# A minibinder for a Novosphingobium sigma factor domain protein

One arginine stands out in this site, a long, positively charged side chain at the edge of a patch of leucines and phenylalanines. It belongs to our target, an RNA polymerase sigma factor 70 region 4 type 2 domain-containing protein from Novosphingobium.

Here is the target: MSRQPSRRALLRAERRGLSRMTPFQREVFLTLRIETVSYAELARHHGVGVGEIETAFTQALLILMRCVREREPWWRRLWPW

And here is our starting design, an 80-residue minibinder: MKPKVKRYVARVKRKNGRIYVTVQRYRASSSSDKPVPEYAVFRLSSPPANISDVLEALKIFFAITDGEPVEVEEIEEEEE

Predicted complex (target, then binder):
Amino acid sequence: MSRQPSRRALLRAERRGLSRMTPFQREVFLTLRIETVSYAELARHHGVGVGEIETAFTQALLILMRCVREREPWWRRLWPW
Amino acid sequence: MKPKVKRYVARVKRKNGRIYVTVQRYRASSSSDKPVPEYAVFRLSSPPANISDVLEALKIFFAITDGEPVEVEEIEEEEE
């Protein structure tokens, strides 16, 4: 049975992911996290097409997933000192 | 067990060599099975090589947002 990441571990991975996103990806990611806004509203606000919002969010999600998987192997980072 | 927390259903659609993922949110309710959240209906277009990563990341995104882990069911629909 594989280990489930804790909420704390997921939040740490998200913080790392945010630092790796472009400013646009980060803004789209955080806005969709915090507010209930549509792609059309975001696209209008940023002066871009809806497809650009889709791409930014998709890329941000991929960055997040990489950071979650990069959570050190338990033995390699088990002792962060 | 039966949290009021939602169940997310990701639907995968293939169209013109692209893969689209739409996400719908359902309330885990005994009374109704209605899809609801507007932002969960929008499309995420992805190359085929990234689809499982995108789906897994969506699970994590919603788990962090709702404060609880949520299950994303993959349902493949053929629309062509």
């Amino acid at each position: 049975m594989s280990r489930q990441p804790s909420r704390r571990a997921l939040l740490r991975a998200e913080r790392r992911g945010l630092s790796r996103m472009t400013p646009f990806q980060r803004e789209v990611f955080l806005t969709l996290r915090i507010e209930t806004v549509s792609y059309a509203e975001l696209a209008r606000h940023h002066g871009v097409g809806v497809g650009e919002i889709e791409t930014a969010f998709t890329q941000a999600l991929l960055i997040l997933m990489r950071c979650v998987r990069e959570r050190e192997p338990w033995w390699r980072r088990l002792w962060p000192w | 067990m039966k949290p009021k927390v939602k169940r997310y259903v990701a639907r995968v659609k293939r169209k013109n060599g692209r893969i689209y993922v739409t996400v719908q949110r359902y309330r885990a309710s005994s009374s109704s099975d209605k899809p609801v959240p507007e932002y969960a209906v929008f499309r995420l277009s992805s190359p085929p090589a990234n689809i499982s990563d995108v789906l897994e990341a969506l699970k994590i995104f919603f788990a962090i947002t709702d404060g609880e882990p949520v299950e994303v069911e993959e349902i493949e629909e053929e629309e062509e």

Every structure here is predicted, and every binding outcome is inferred from those predictions, with nothing measured.

At the outset, the binder lays helix 1 across the patch. Its A57 sits against target L61 and M65, its F61 nestles among target F29, L32, R33, F57 and L61, and its T65 hydrogen-bonds to that arginine, R33. Binder strand 3 runs alongside, near target E54 and F57. Each trial modifies the best design so far, which we call the baseline, and is judged against it.

## Strand 4 and the middle of helix 1

Trial 1 makes the substitution E74->I, and the result is a better predicted binder. This position on binder strand 4 has no lasting contact with the target in either form. Elsewhere, binder L44 gains contact with target L61, and binder E56 forms a salt bridge to target R69, so the benefit may be indirect. We carry I74 forward.

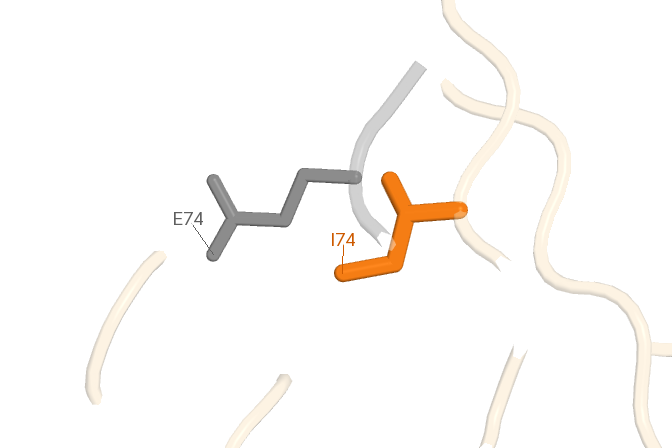
E74->I, with the old side chain gray and the new one orange; target residues, blue in these close-ups, are too distant to appear. In every panel, a dashed line is a polar contact in that particular model; the description keeps to bonds found in a majority of the models.

In trial 2, A57->L gives a far poorer predicted binder. Leucine keeps alanine's neighbors, target L61 and M65, and reaches target L62 too. But the binder shifts, and its strand 3 loses contacts with target L32, Y39 and F57. The likely reading is that the helix sits too close to the target here to accommodate a leucine.

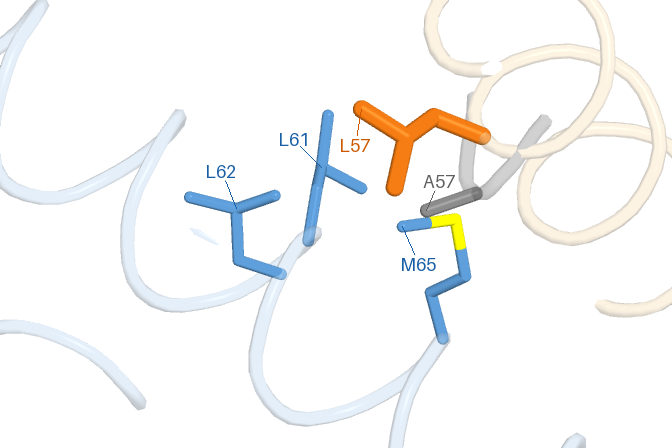
A57->L beside target L61, L62 and M65.

## Strand 3 and the neighboring helix face

Trial 3 combines S45->V, N50->Y and S52->R, and this design is a better predicted binder. On strand 3, serine only grazes target E54 and T58, whereas valine rests against the glutamate and has a backbone hydrogen bond to the threonine. On helix 1, position 50 still touches target L62, and position 52 still has no regular partner. Valine's preference for strands may help, although we cannot separate the substitutions. All three enter the baseline.

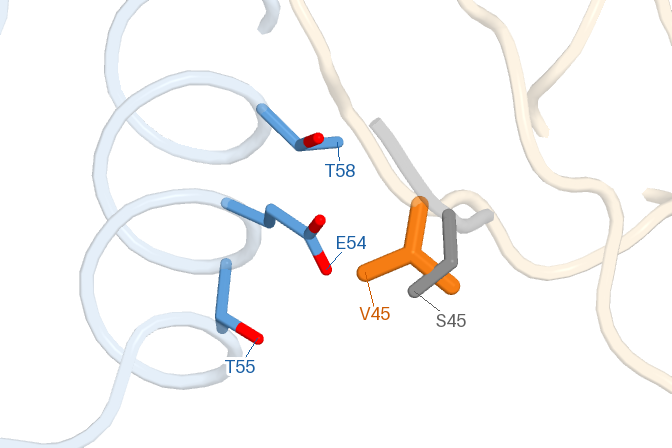
S45->V with target E54, T55 and T58.

With R43->E, V45->Y and I60->V, trial 4 produces a much poorer predicted binder. Position 43 keeps its backbone hydrogen bond to target Y39 but loses its packing and its salt bridge to target E54, which a glutamate could repel. Tyrosine 45 preserves valine's contacts, while the shorter residue 60 trades target M65 for target L64. Other helix contacts fall away too, and no single culprit emerges.

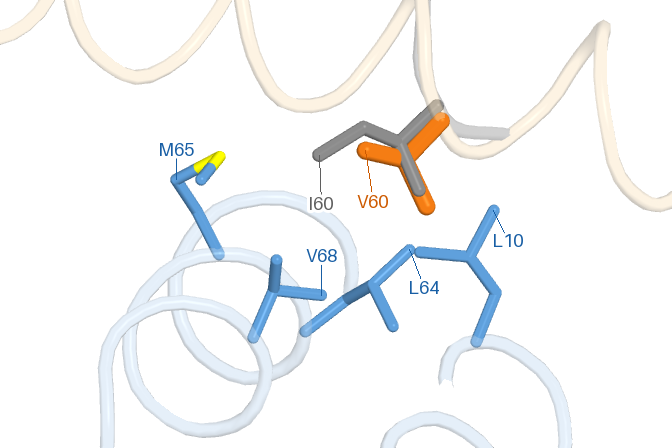
I60->V among target L10, L64, M65 and V68.

Trial 5 brings L44->F, E56->Q and A57->I. It is a far poorer predicted binder, with no reliable placement on the target. In the baseline, binder L44 meets target F57, and binder E56 and A57 both meet target M65. Crowding at 57 would agree with trial 2, but we have no trustworthy new contacts to check.

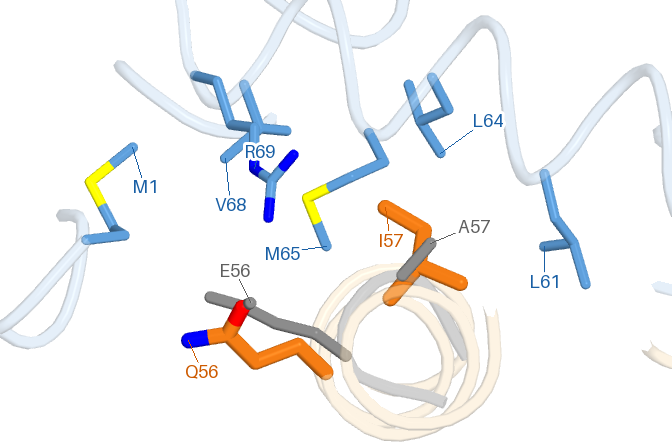
A57->I and E56->Q, with target residues including L61, M65 and R69.

## Around target R33 and the aromatic patch

For trial 6 we have Y39->W, F42->L and F61->H, which together make a much poorer predicted binder. Histidine 61 loses phenylalanine's contacts with target L32 and F57. Leucine 42, on strand 3, also lets go of target L32, and loop residue 39 leaves target T36. A smaller, polar ring plausibly suits this oily patch less well, though the other substitutions may share the blame.

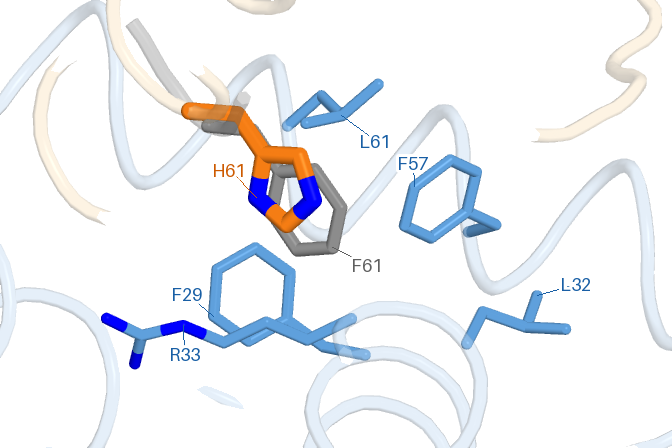
F61->H among target F29, L32, R33, F57 and L61.

Trial 7 introduces V54->I, T65->Y and G67->W, and the design is a far poorer predicted binder. Residue 54 stays against target L62, and the loop tryptophan now leans on target R7. Tyrosine 65, however, only brushes target R33, and threonine's hydrogen bond is gone. A large ring may be unable to put its hydroxyl where the short side chain does.

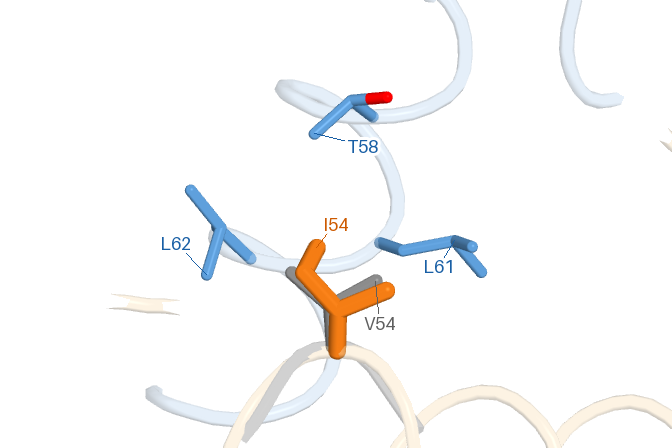
V54->I next to target T58, L61 and L62.

R43->M, A57->V and T65->I make up trial 8, a far poorer predicted binder whose position on the target is uncertain. We can reason only from the old contacts. Methionine cannot form the salt bridge to target E54, isoleucine has no hydroxyl for target R33, and valine adds bulk against target L61 and M65. Any of these could contribute.

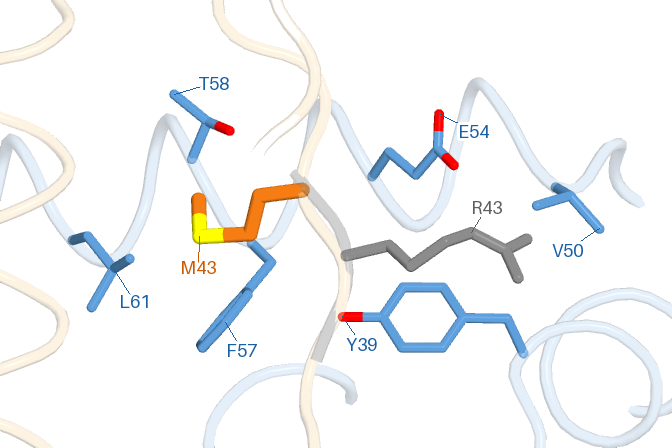
R43->M, laid onto the baseline's pose, with target residues including Y39, V50 and E54.

Trial 9 is I64->Y alone, and we get a poorer predicted binder. Near the end of helix 1, isoleucine touches target L10, E14 and R33 and has a backbone hydrogen bond to target R7. Tyrosine keeps only the R33 contact and adds target L11, while binder F61 loses its backbone hydrogen bond to target R33. The rigid ring seems an awkward shape for this corner.

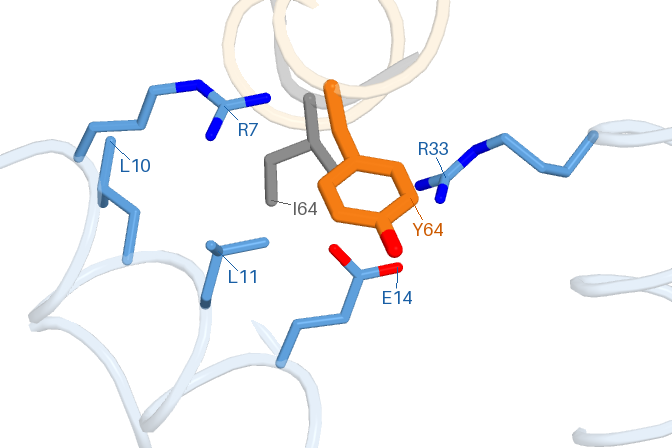
I64->Y with target R7, L10, L11, E14 and R33.

## Strand 3 beside target Y39

In trial 10, R43->H leaves us with about as good a predicted binder, and the baseline keeps arginine. Histidine retains the backbone hydrogen bond to target Y39 and still lies against target Y39 and E54. Only the salt bridge goes, which suggests that it is dispensable while the packing survives.

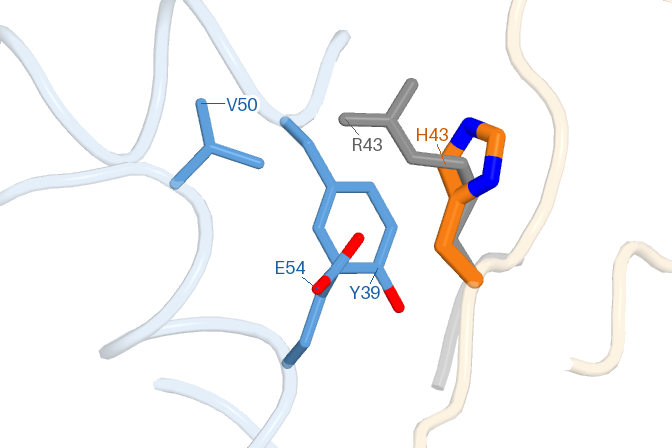
R43->H near target Y39, V50 and E54.

Next door, trial 11 makes F42->I, yielding a predicted binder neither clearly better nor clearly poorer. Both side chains touch target L32 and F57, so a branched hydrophobic residue can apparently stand in for the ring. The baseline retains F42.

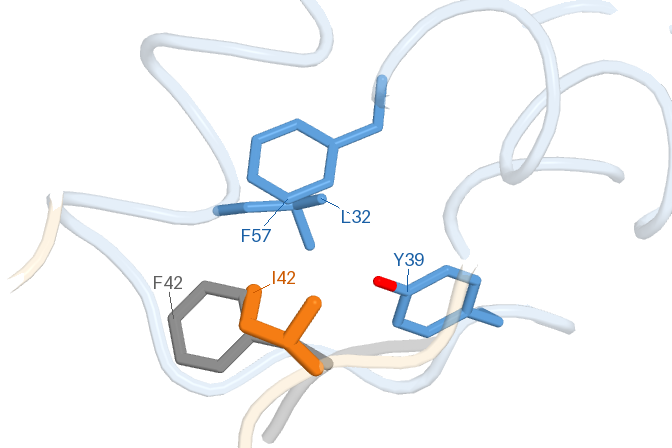
F42->I beside target L32, Y39 and F57.

## The end of helix 1 and the loops

Trial 12 joins L44->H, I64->K and G67->E in a much poorer predicted binder. Lysine 64 forms a salt bridge with target E14, but it leaves target L10 and brings positive charge close to target R33. Histidine 44 exchanges packing against target F57 for hydrogen bonds to target Y39 and T58, and binder R43 loses its side-chain contacts. Glutamate 67 finds no stable partner. The new polar bonds seemingly fail to repay the lost packing.

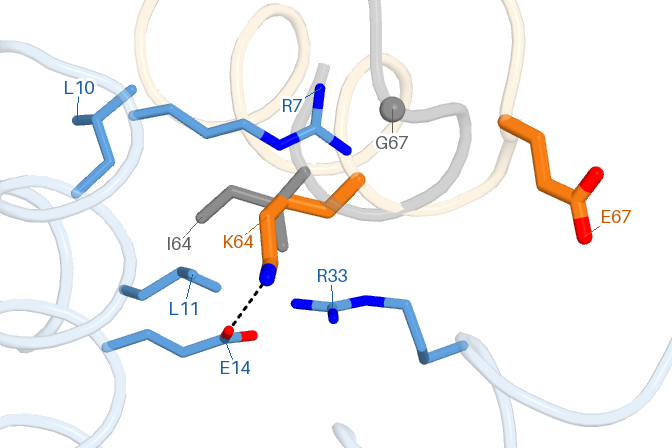
I64->K and G67->E with target R7, L10, L11, E14 and R33.

Trial 13 makes A28->I, I64->L, V72->L and E80->Q. Out comes a better predicted binder, and all four substitutions are carried forward. Leucine 64 keeps target L10 and E14, adds target L11, and has a backbone hydrogen bond to target R33 in place of the one to R7. The other three sit in loops without sustained target contact. Leucine's fit against the target's leucine pair is an attractive explanation, but it is not tested alone.

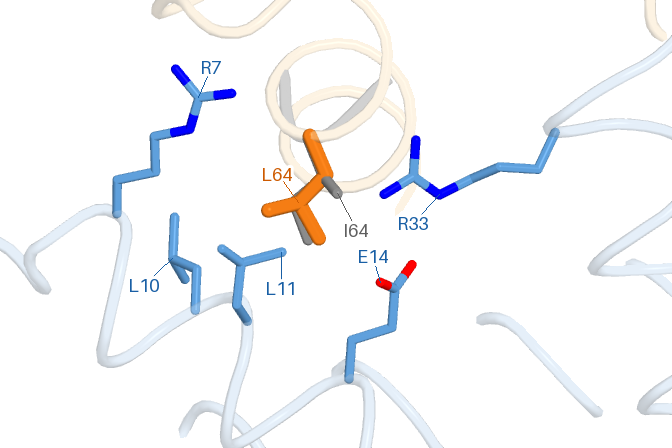
I64->L with target R7, L10, L11, E14 and R33.

## Along helix 1 and out to strand 2

A57->G, in trial 14, makes a poorer predicted binder. Without alanine's methyl group, the position only skims target L61, L64 and M65, and binder D53 loses touch with target M65. Glycine also tends to destabilize helices. Taken with the larger residues tried here, this suggests a space about the size of a methyl group.

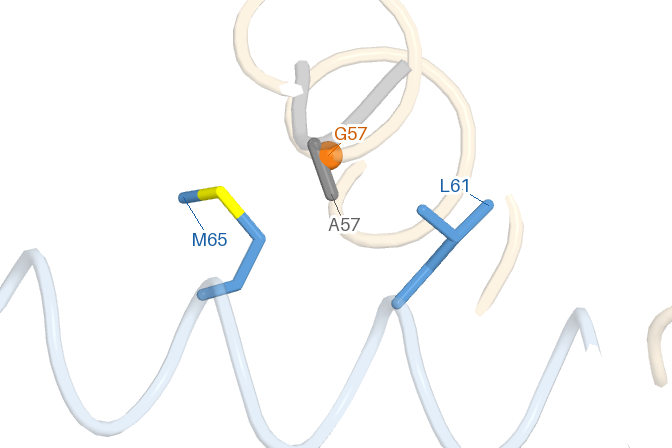
A57->G opposite target L61 and M65.

Trial 15 combines E56->D, L64->A and T65->I, again giving a poorer predicted binder. Aspartate 56 still meets target M65, but alanine 64 no longer reaches target L10, L11 or E14. Isoleucine 65 touches target R33 without threonine's hydrogen bond. Either loss could account for the decline.

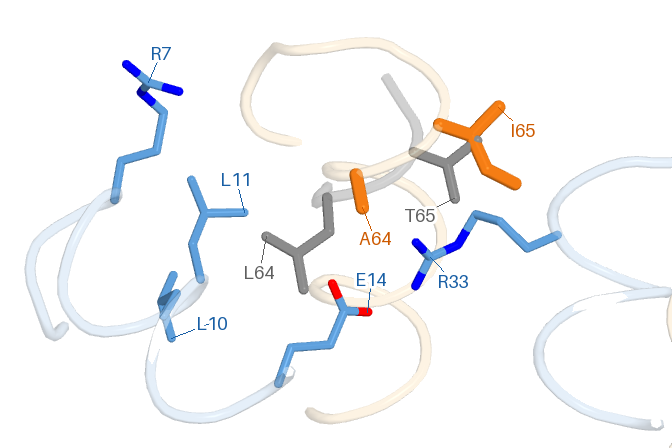
L64->A and T65->I near target R7, L10, L11, E14 and R33.

In trial 16, the substitutions are Y39->F, E56->D, I60->V and F61->L, and the predicted binder is far poorer. Leucine 61 loses target L32 and L61, valine 60 loses target L10, and loop residue 39 parts from target T36. Aspartate 56 does gain a salt bridge to target R69, but that appears to be little compensation for thinner coverage of the hydrophobic surface.

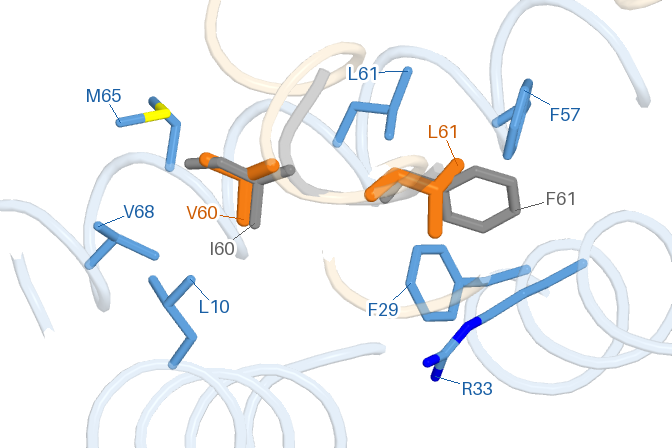
F61->L and I60->V, with target residues including L10, F29, F57, L61 and M65.

Trial 17 tests A63->I, which proves a poorer predicted binder. Alanine has no consistent target contact at this helix position. Isoleucine just grazes target R7 and L10, and binder D53 slips off target M65. The added bulk may nudge the helix, though the contacts offer little explanation.

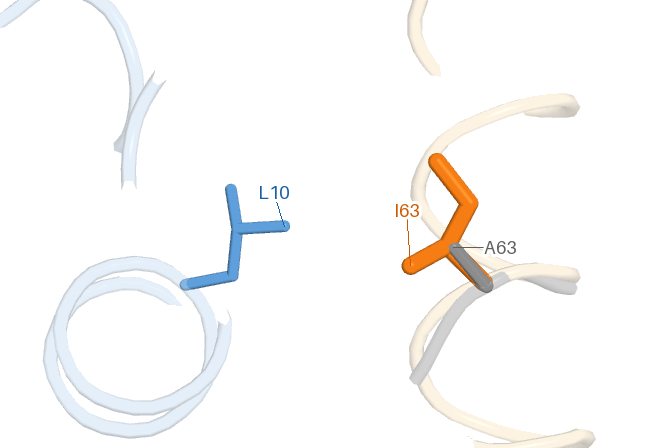
A63->I near target L10.

Trial 18 brings together V45->S, D53->W, I60->M and T65->Q, and we have a much poorer predicted binder. Tryptophan 53 spreads over target L62, M65, R66 and R69 but gives up the salt bridge to R69. Methionine 60 leaves target M65 and V68 for target Q4 and P5. Positions 45 and 65 lose their hydrogen bonds to target T58 and R33, respectively. The damage may well be shared.

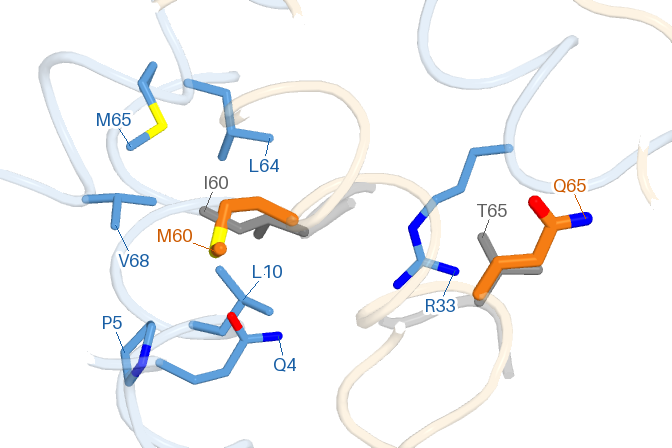
I60->M and T65->Q, with target residues including Q4, P5, L10, R33 and M65.

With R25->E, trial 19 yields a poorer predicted binder. This position on binder strand 2 makes no persistent contact with the target before or after the charge reversal, so the contacts do not explain the result.

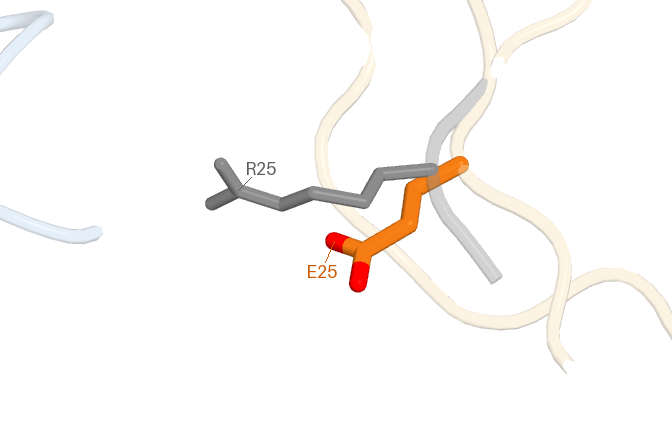
R25->E, with no target residue near enough to be drawn.

## The whole interface

The best design is the one from trial 13, a far better predicted binder than the start, with a confidently modelled interface. It carries A28->I, S45->V, N50->Y, S52->R, I64->L, V72->L, E74->I and E80->Q.

Here is its sequence: MKPKVKRYVARVKRKNGRIYVTVQRYRISSSSDKPVPEYAVFRLVSPPAYIRDVLEALKIFFALTDGEPVELEIIEEEEQ

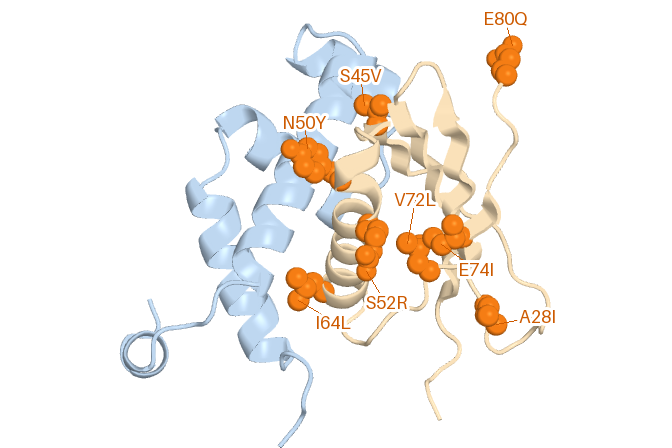
The final complex, with the target pale blue, the binder pale orange and the side chains that differ from the start as orange spheres.

So what does this target want? The predictions favor a closely fitted hydrophobic face on binder helix 1. The clearest preference is alanine at 57, against target L61 and M65. Leucine at 64 appears to suit target L10, L11 and E14. On evidence from combined substitutions, the predictions also favor isoleucine at 60, phenylalanine at 61 in the aromatic patch, and threonine at 65 to hydrogen-bond with target R33.

On binder strand 3, they accept phenylalanine or isoleucine at 42, and arginine or histidine at 43, lying against target Y39 and E54. The best design follows these with leucine at 44 against target F57 and valine at 45, with backbone hydrogen bonds tying the strand to target Y39 and T58.

The predictions argue against growing or shrinking binder residue 57, and against isoleucine at 63, tyrosine at 64 and glutamate at 25. Less directly, they discourage trimming binder residues 60, 61 and 64, or giving up hydrophobic packing in exchange for a new salt bridge or hydrogen bond.